# Fitting a helical minibinder to an AraC family regulator

A surface that mixes oily side chains with charged ones poses an awkward problem: a binder has to cover the nonpolar parts without stripping water from charges it cannot pair. The site here, on an AraC family transcriptional regulator with an amidase-like domain from Rhodobacterales, is such a surface. Its candidate partner was a 94-residue minibinder.

Target sequence: MTITFLCLPGFPLAPLSLAIDALRVAEDINGTPALDWQTVSEDGGAVVSSSGLSLTPAGALATVTRSDVLLTFAAADGGFAQPAASNATLRRLLRQGGKVGAVNGAIFALARSGLFDGVRCSVHFTYADAVREGFPRLEVCPTLFCEDRGRISISGAAAVFEYMLALIAQHTSAEIAVEVACRFQHATQRSEGAPQLLPGHSRNQTRDMLPRPIREAVQFFADHLEDRVLIQDAADLVGLSLRQFERIFKQEMATTPGAYYRQLRLDAARQKVLHTETPLSEVAFSVGYETASAFNAIYRRTYGRSPSADRADPQRSRANAALRDHALPQRPALTLAAE

Starting binder: SKNKRFFEAMVAAFIALRMGEPNAPEAIGELEEEFKGYGPNPDMDEFIALLKEEADLQRKGEDKDFRATIAGGQRLLRLFVNIYQQLKAEDAAS

The two are predicted to dock like this:
Amino acid sequence: MTITFLCLPGFPLAPLSLAIDALRVAEDINGTPALDWQTVSEDGGAVVSSSGLSLTPAGALATVTRSDVLLTFAAADGGFAQPAASNATLRRLLRQGGKVGAVNGAIFALARSGLFDGVRCSVHFTYADAVREGFPRLEVCPTLFCEDRGRISISGAAAVFEYMLALIAQHTSAEIAVEVACRFQHATQRSEGAPQLLPGHSRNQTRDMLPRPIREAVQFFADHLEDRVLIQDAADLVGLSLRQFERIFKQEMATTPGAYYRQLRLDAARQKVLHTETPLSEVAFSVGYETASAFNAIYRRTYGRSPSADRADPQRSRANAALRDHALPQRPALTLAAE
Amino acid sequence: SKNKRFFEAMVAAFIALRMGEPNAPEAIGELEEEFKGYGPNPDMDEFIALLKEEADLQRKGEDKDFRATIAGGQRLLRLFVNIYQQLKAEDAAS
Repeated sequence: MTITFLCLPGFPLAPLSLAIDALRVAEDINGTPALDWQTVSEDGGAVVSSSGLSLTPAGALATVTRSDVLLTFAAADGGFAQPAASNATLRRLLRQGGKVGAVNGAIFALARSGLFDGVRCSVHFTYADAVREGFPRLEVCPTLFCEDRGRISISGAAAVFEYMLALIAQHTSAEIAVEVACRFQHATQRSEGAPQLLPGHSRNQTRDMLPRPIREAVQFFADHLEDRVLIQDAADLVGLSLRQFERIFKQEMATTPGAYYRQLRLDAARQKVLHTETPLSEVAFSVGYETASAFNAIYRRTYGRSPSADRADPQRSRANAALRDHALPQRPALTLAAE
Repeated sequence: SKNKRFFEAMVAAFIALRMGEPNAPEAIGELEEEFKGYGPNPDMDEFIALLKEEADLQRKGEDKDFRATIAGGQRLLRLFVNIYQQLKAEDAAS
């Protein structure tokens, strides 16, 4: 069983690292390799992640003669530098009986290729509206990951781990998959300085370990990305005063509820800017800005470019554009959740 | 062998559900059948109840429940690990 991780510029490092670590832990427990894996880039050169760290792959995509599963990791604004050649390789792997997958933001690059036309896809909730509007031939489904006709879609870091457990169970045993989960669950419950393995609080807390009022408030915000709700409405929902809610939310999330909600909506708006033709004034209103100038100012401060420039620049969808723009960091929690 | 069949049924139901496979109700039914061979266990009861809740959400086709499926999956995985460790410890003690 062979797994290939294709990394495009701007790829999310945490989901990739989690997938690789799950396989290495499974090999440790099994005592022998049952799942061979490799990393590749389009041209075989080093690739810079969204966090600025560089990965040196084992080789180029074109050198992959066979892979049972190929998972693509990319930024939502990323894409293939050589789409014709890369798509030909991916279609060949599919014809050979392999599976081709998109992790997180890579869904946009693979959707543009036509490989996922007519396919059920699981996408991150911040991408769902942009995928439905920009790629109406894809069917967005409510699962964290989905496999349909050899096409795999994985909506985020937590979904990557569950997908890897499924592969481990199928190609080793149920017992080995559970032991991997035991090791990762134990590690994520410690307050050591390890990177976040699942979406959530930065102190090794997962989303399901947050206080119930904060979990419910985050869910409420996520359900109203294009609706206009007040922070007071979230406080009322969870039975707290506004000041108590703001204090507890900042303590647990390291940001205010207002800043969190605005960033969540802004990230969703950016996907519409990048992947649809929706008029920019309509995008601005959909996330609660009464003027285009207010939206443009926050957007530019957050992403380093105006919405019109972001939509117009083909280099934004390429490796080199991601390298030039990675010096303008995403807002912390929403960027990690989107990965 | 009894525990092995039960673990295989748990994994099959978990994977079928989390991948959105159409056979998830059948896999959950097989897990319930294997569970009949065990005494009362609150963690097993909750595991099956959560599988059924998730399957119902998927059957309804609601695109707004991604966040519930994230939280449900993490809880399912925790229960899975707890049940496995309980049964493994009981086997080692016998």

All structures and binding outcomes here were computed, not measured. Each variant was compared with the template, meaning the best design up to that point.

## 1. Ile15 to Thr and Arg78 to Lys

Ile15, on binder helix 1, rested against the target's Ala166, while Arg78, on helix 4, formed a salt bridge with the target's Asp208. My read on changing them to Thr and Lys: probably no real difference in predicted affinity.

The binder shifted, leaving Thr15 just grazing Ala166 and Lys78 grazing the target's Gln185. Neither original contact seemed essential, and the template stayed.

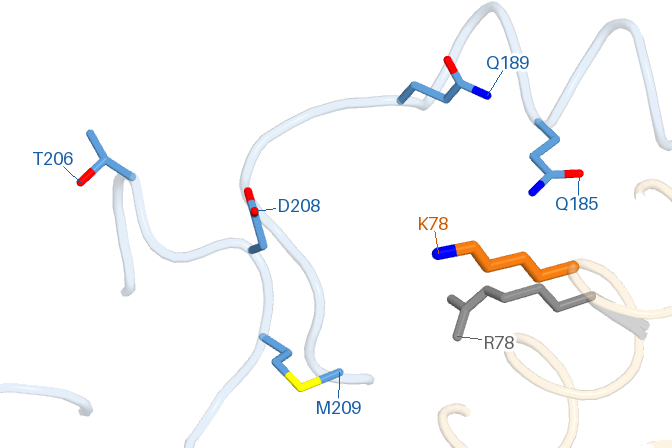
Arg78 to Lys, with the old side chain gray, the new one orange, and target residues including Gln185 and Asp208 blue. Only one of the repeated predictions is pictured each time, with dashes for its possible hydrogen bonds; the text goes by what most predictions agree on, which may be fewer bonds.

## 2. Phe7 to Asp

The binder's Phe7 lightly brushed the target's Ala174 and Glu175. With Asp there, the modelled interface was less stable.

No reliable pose emerged. One possible reason is repulsion between the new carboxylate and Glu175.

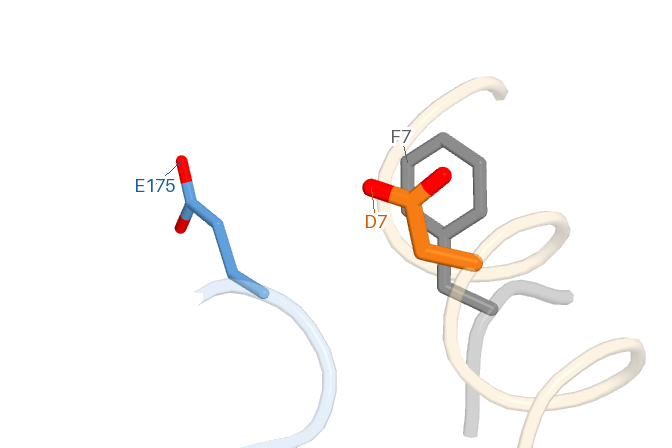
Phe7 to Asp, shown with the target's Glu175.

## 3. Thr69 to Gln

Thr69, on binder helix 4, only just reached the target's Pro142 and Leu144. Gln was predicted to leave the binder better able to bind.

Gln69 lay against Leu144 and hydrogen-bonded to the backbone of Pro142. Its extra length probably brought a polar group within reach of this loop. This variant became the template.

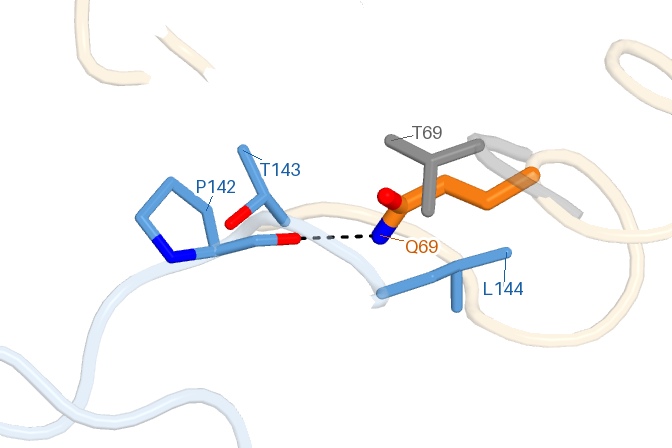
Thr69 to Gln, with the target's Pro142, Thr143 and Leu144.

## 4. Leu77 to Glu

The binder's Leu77 nestled against the target's Phe161 and Leu165. Once it became Glu, the predicted interaction was severely undermined.

The binder could not be placed with confidence. Burying a charge against nonpolar side chains is costly, which likely explains the result.

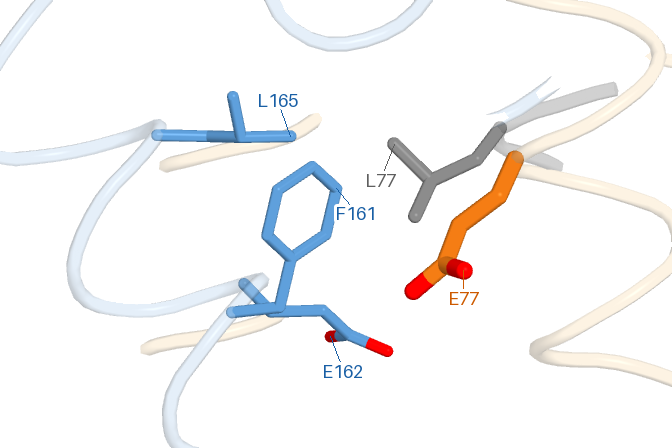
Leu77 to Glu, laid onto the earlier design's pose, with the target's Phe161, Glu162 and Leu165.

## 5. Phe14 to His and Ala71 to Trp

In the template, binder Phe14 leaned on the target's Glu162, and binder Ala71 on its Asp208. With His and Trp in their places, the prediction pointed to a loss in affinity.

There was no dependable pose to inspect. His may have packed less well, or bulky Trp may have crowded the interface, but their effects could not be separated.

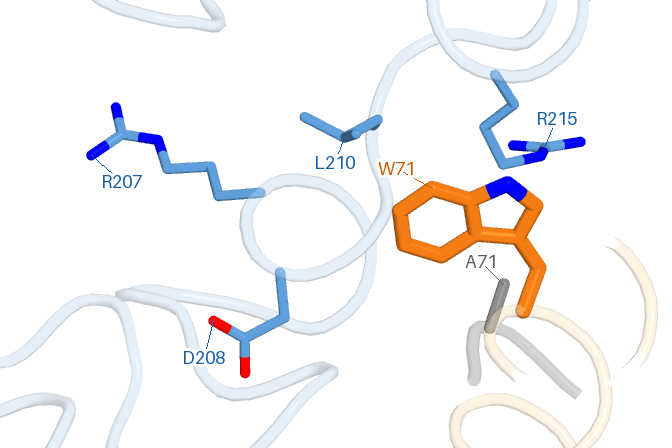
Ala71 to Trp, with the target's Arg207, Asp208, Leu210 and Arg215.

## 6. Arg67 to Asp

The binder's Arg67 lay against the target's Val218. After the change to Asp, the computed interface was less stable.

The binder moved, and Asp67 met the target's Arg207. Binder Phe7 gained packing, but Phe14 and Gln85 lost their contacts with the target's Glu162 and Cys182, respectively. The rearrangement may have cost more than it returned.

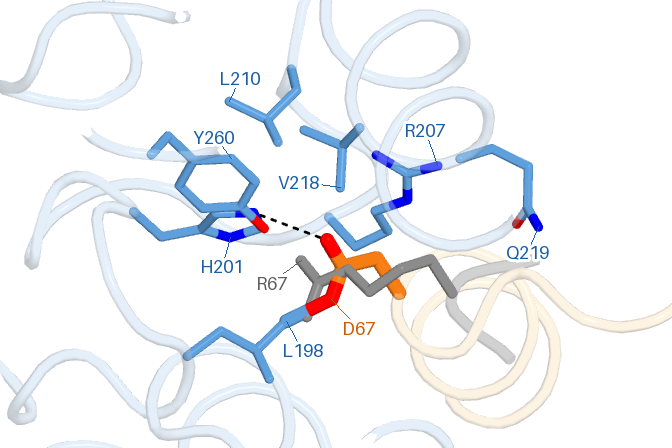
Arg67 to Asp, with target residues including Arg207, Val218 and Gln219.

## 7. Val11 to Leu

Val11, on binder helix 1, touched the target's Ala174. The Leu variant was predicted to be far better able to bind.

In a shifted pose, Leu11 kept Ala174 and also reached the target's Ala169. Small alanines leave room above a helix surface, and the longer side chain probably filled it. Leu11 joined Gln69 in the template.

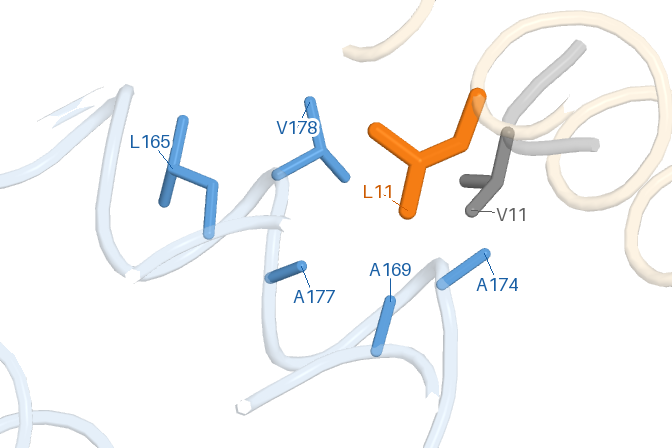
Val11 to Leu, with target residues including Ala169, Ala174 and Val178.

## 8. Phe80 to Tyr

The binder's Phe80 sat against the target's Val178. Once Tyr replaced it, the modelled interaction was weakened.

The ring still met Val178, but binder Phe7 lost the target's Glu175 and binder Met19 lost its Tyr163. The added hydroxyl may have been unwelcome in nonpolar surroundings, though the contacts did not settle this.

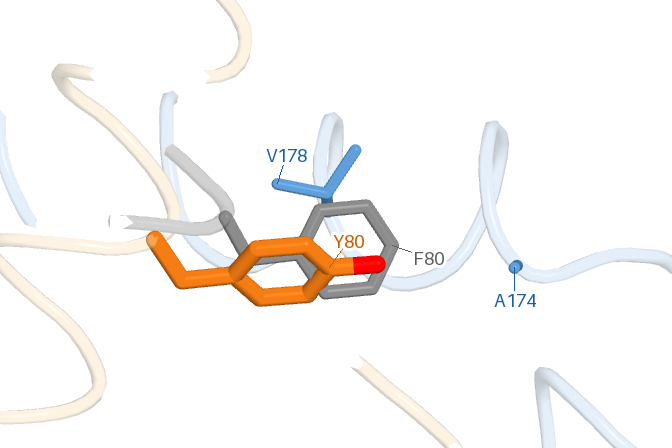
Phe80 to Tyr, with the target's Ala174 and Val178.

## 9. Met19 to Gln and Ile70 to Phe

Binder Met19 lay against the target's Phe145 and Tyr163, and binder Ile70 against its Leu144. My read on putting Gln and Phe in their places: a large loss in predicted affinity.

No trustworthy pose came out. A polar amide might suit the aromatic patch poorly, or a rigid ring might not fit beside Leu144. Either or both could be responsible.

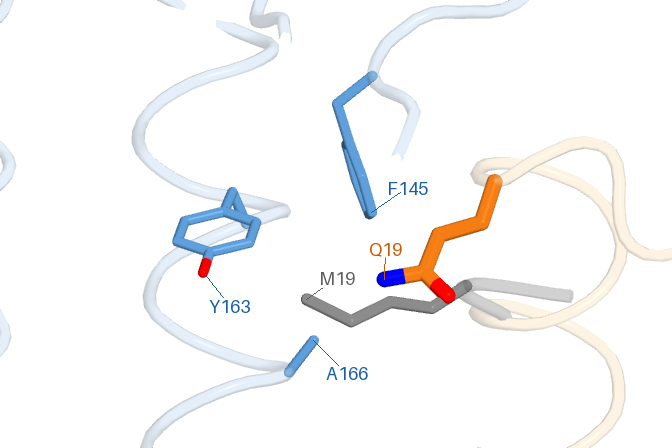
Met19 to Gln, with the target's Phe145, Tyr163 and Ala166.

## 10. Arg78 to Gln and Phe80 to Met

By now binder Arg78 only skimmed the target's Gln185, while Phe80 still covered the target's Val178. With Gln and Met, the modelled interface was more stable.

Each new residue lightly touched the same partner as before, and binder Leu77 lost contact with the target's Leu165. These contacts did not explain the gain, and neither change could be credited alone. Both entered the template.

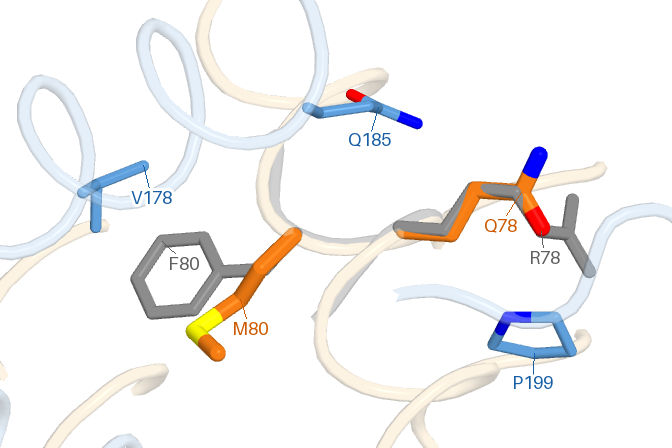
Arg78 to Gln and Phe80 to Met, with the old binder laid onto the new pose and the target's Val178, Gln185 and Pro199 drawn.

## 11. Arg67 to Asp on the current template

The binder's Arg67 now made only glancing contact with the target's Arg215, Gln219 and Met253. The Asp variant was expected to be about as able to bind as the template.

The pose shifted, Asp67 found no lasting partner, and the change was not kept. It may have mattered less than in variant 6 because Arg67 was already loosely engaged.

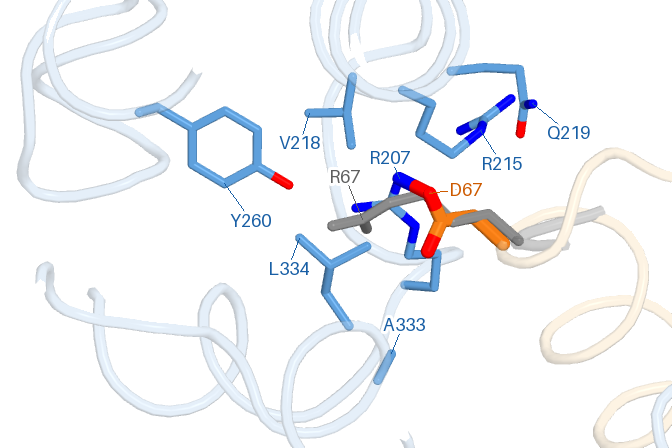
Arg67 to Asp, with target residues including Arg207, Arg215 and Gln219.

## 12. Phe7 to Thr

The binder's Phe7 rested on the target's Glu175. Once it became Thr, the predicted interaction was strengthened.

Thr7 itself scarcely touched the target, but the binder resettled. Its Glu8, Leu11 and Met19 gained contact with the target's Ala174, Val178 and Glu162, respectively, while binder Arg18 and Tyr84 lost some packing. A smaller residue may have let helix 1 seat better, without the charge that Asp had brought. This became the template.

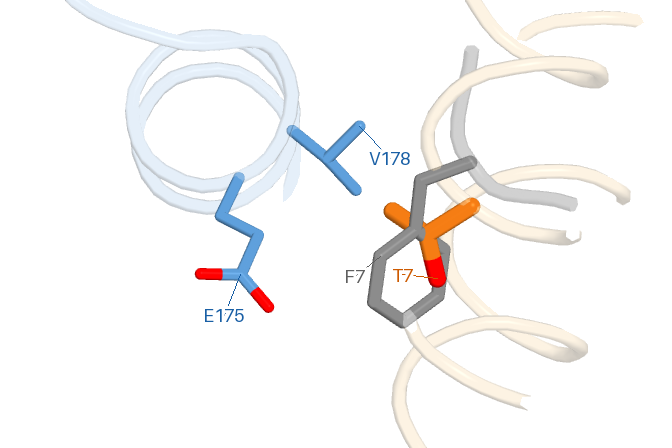
Phe7 to Thr, with the target's Glu175 and Val178.

## 13. Met19 to Phe

The binder's Met19 touched the target's Phe145, Glu162 and Tyr163. For Phe, the prediction read as a loss in affinity.

The ring kept those partners and added the target's Ala166, but binder Arg18 stopped packing against Glu162. A rigid ring may have disturbed a neighbour that flexible Met accommodated.

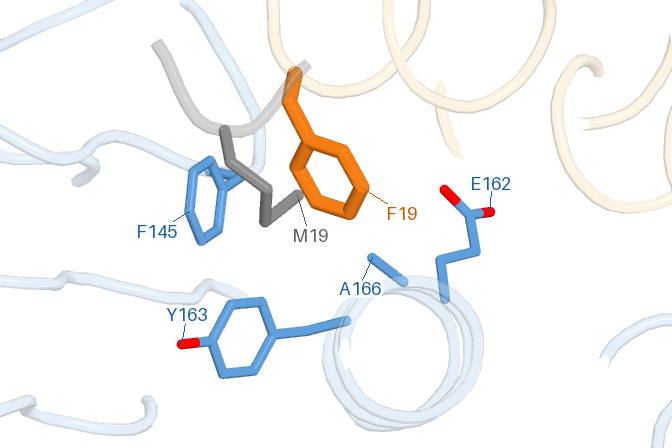
Met19 to Phe, with the target's Phe145, Glu162, Tyr163 and Ala166.

## 14. Phe66 to Tyr

The binder's Phe66 sat among the target's loop residues Val123, His124, Pro142, Thr143, Leu144 and Ser155. With Tyr, the computed interface was about as stable as before.

Tyr66 kept His124, Leu144 and Ser155 and traded the rest for the target's Phe125. Either ring seemed acceptable, and the template kept Phe.

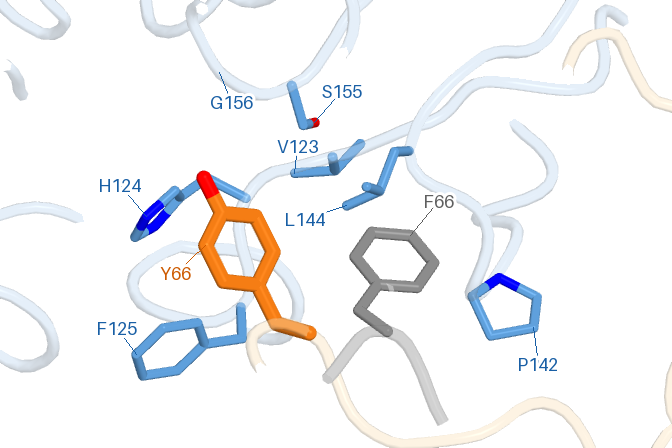
Phe66 to Tyr, with target residues including His124, Phe125, Leu144 and Ser155.

## 15. Gln69 to Thr and Gln74 to Lys

Binder Gln69 hydrogen-bonded to the target's backbone at Pro142 and Leu144, while binder Gln74 grazed the target's Gln185. The variant with Thr and Lys was predicted to be far less able to bind.

Thr69 still touched Leu144 but lacked the hydrogen bonds, and Lys74 had no steady partner. The binder shifted, gaining backbone hydrogen bonds to the target's Gln219 while its Phe66 lost part of its loop packing. Variant 3 suggests that removing Gln69 mattered, although Lys74 may have contributed.

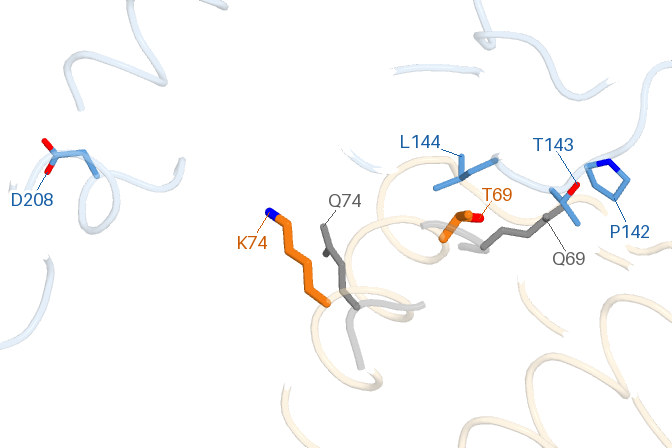
Gln69 to Thr and Gln74 to Lys, with the target's Pro142, Thr143, Leu144 and Asp208.

## 16. Glu8 to Ala and Met19 to His

Binder Glu8 leaned on the target's Ala174, and binder Met19 on its Phe145, Glu162 and Tyr163. With Ala and His in place, the predicted interaction was roughly preserved.

Ala8 hardly reached Ala174, while His19 kept both aromatic partners, which may have been enough. The template was unchanged.

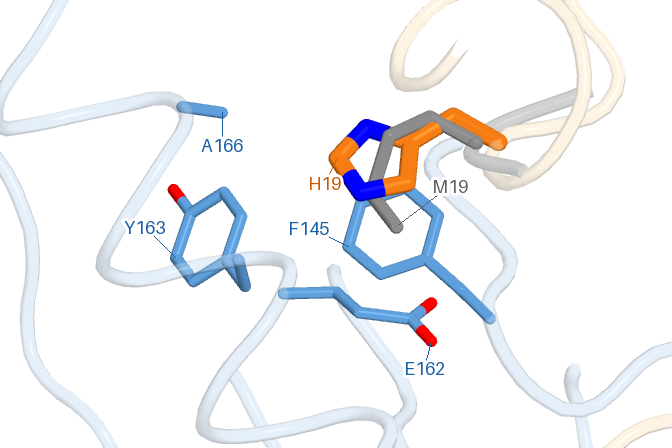
Met19 to His, with the old binder laid onto the new pose and the target's Phe145, Glu162, Tyr163 and Ala166 drawn.

## The best design

Variant 12 was the best overall, carrying Phe7 to Thr, Val11 to Leu, Thr69 to Gln, Arg78 to Gln and Phe80 to Met. It was predicted to bind far better than the start, with a confidently modelled interface.

Final binder: SKNKRFTEAMLAAFIALRMGEPNAPEAIGELEEEFKGYGPNPDMDEFIALLKEEADLQRKGEDKDFRAQIAGGQRLLQLMVNIYQQLKAEDAAS

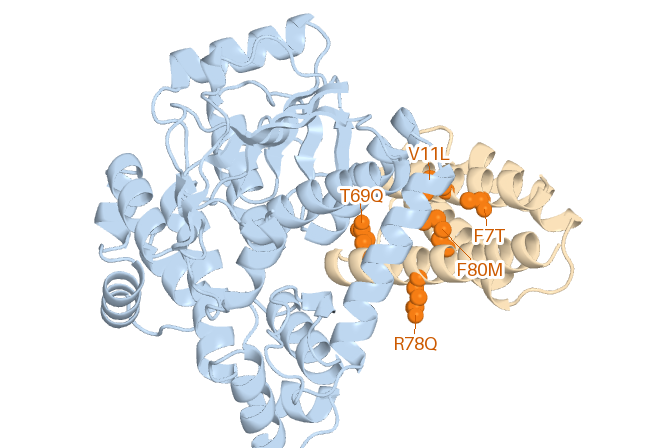
The whole final complex, with the target pale blue, the binder pale orange and side chains that differ from the start as orange spheres.

## What this target wants

The predictions favored nonpolar packing from binder helices 1 and 4, supported by well-placed polar groups. On helix 1, that meant Leu11 over the target's Ala174 and Val178, a small neutral residue at position 7, and Met19 against the target's Phe145 and Tyr163. Binder Phe14 and Arg18 met the target's Glu162, the latter through a salt bridge.

On helix 4, they favored an aromatic ring at position 66 and a Gln at 69 long enough to hydrogen-bond to the target's loop backbone. Nonpolar Ile70, Leu77, Met80 and Val81 covered the target's Leu144, Phe161, Val178 and Ala181, while binder Tyr84 and Lys88 paired with its Glu179.

They argued against acidic residues at binder positions 7 and 77, shortening Gln69 to Thr, Tyr at 80 and Phe at 19. Asp at 67 was at best neutral. Extra bulk appeared to help only where the surface had room for it.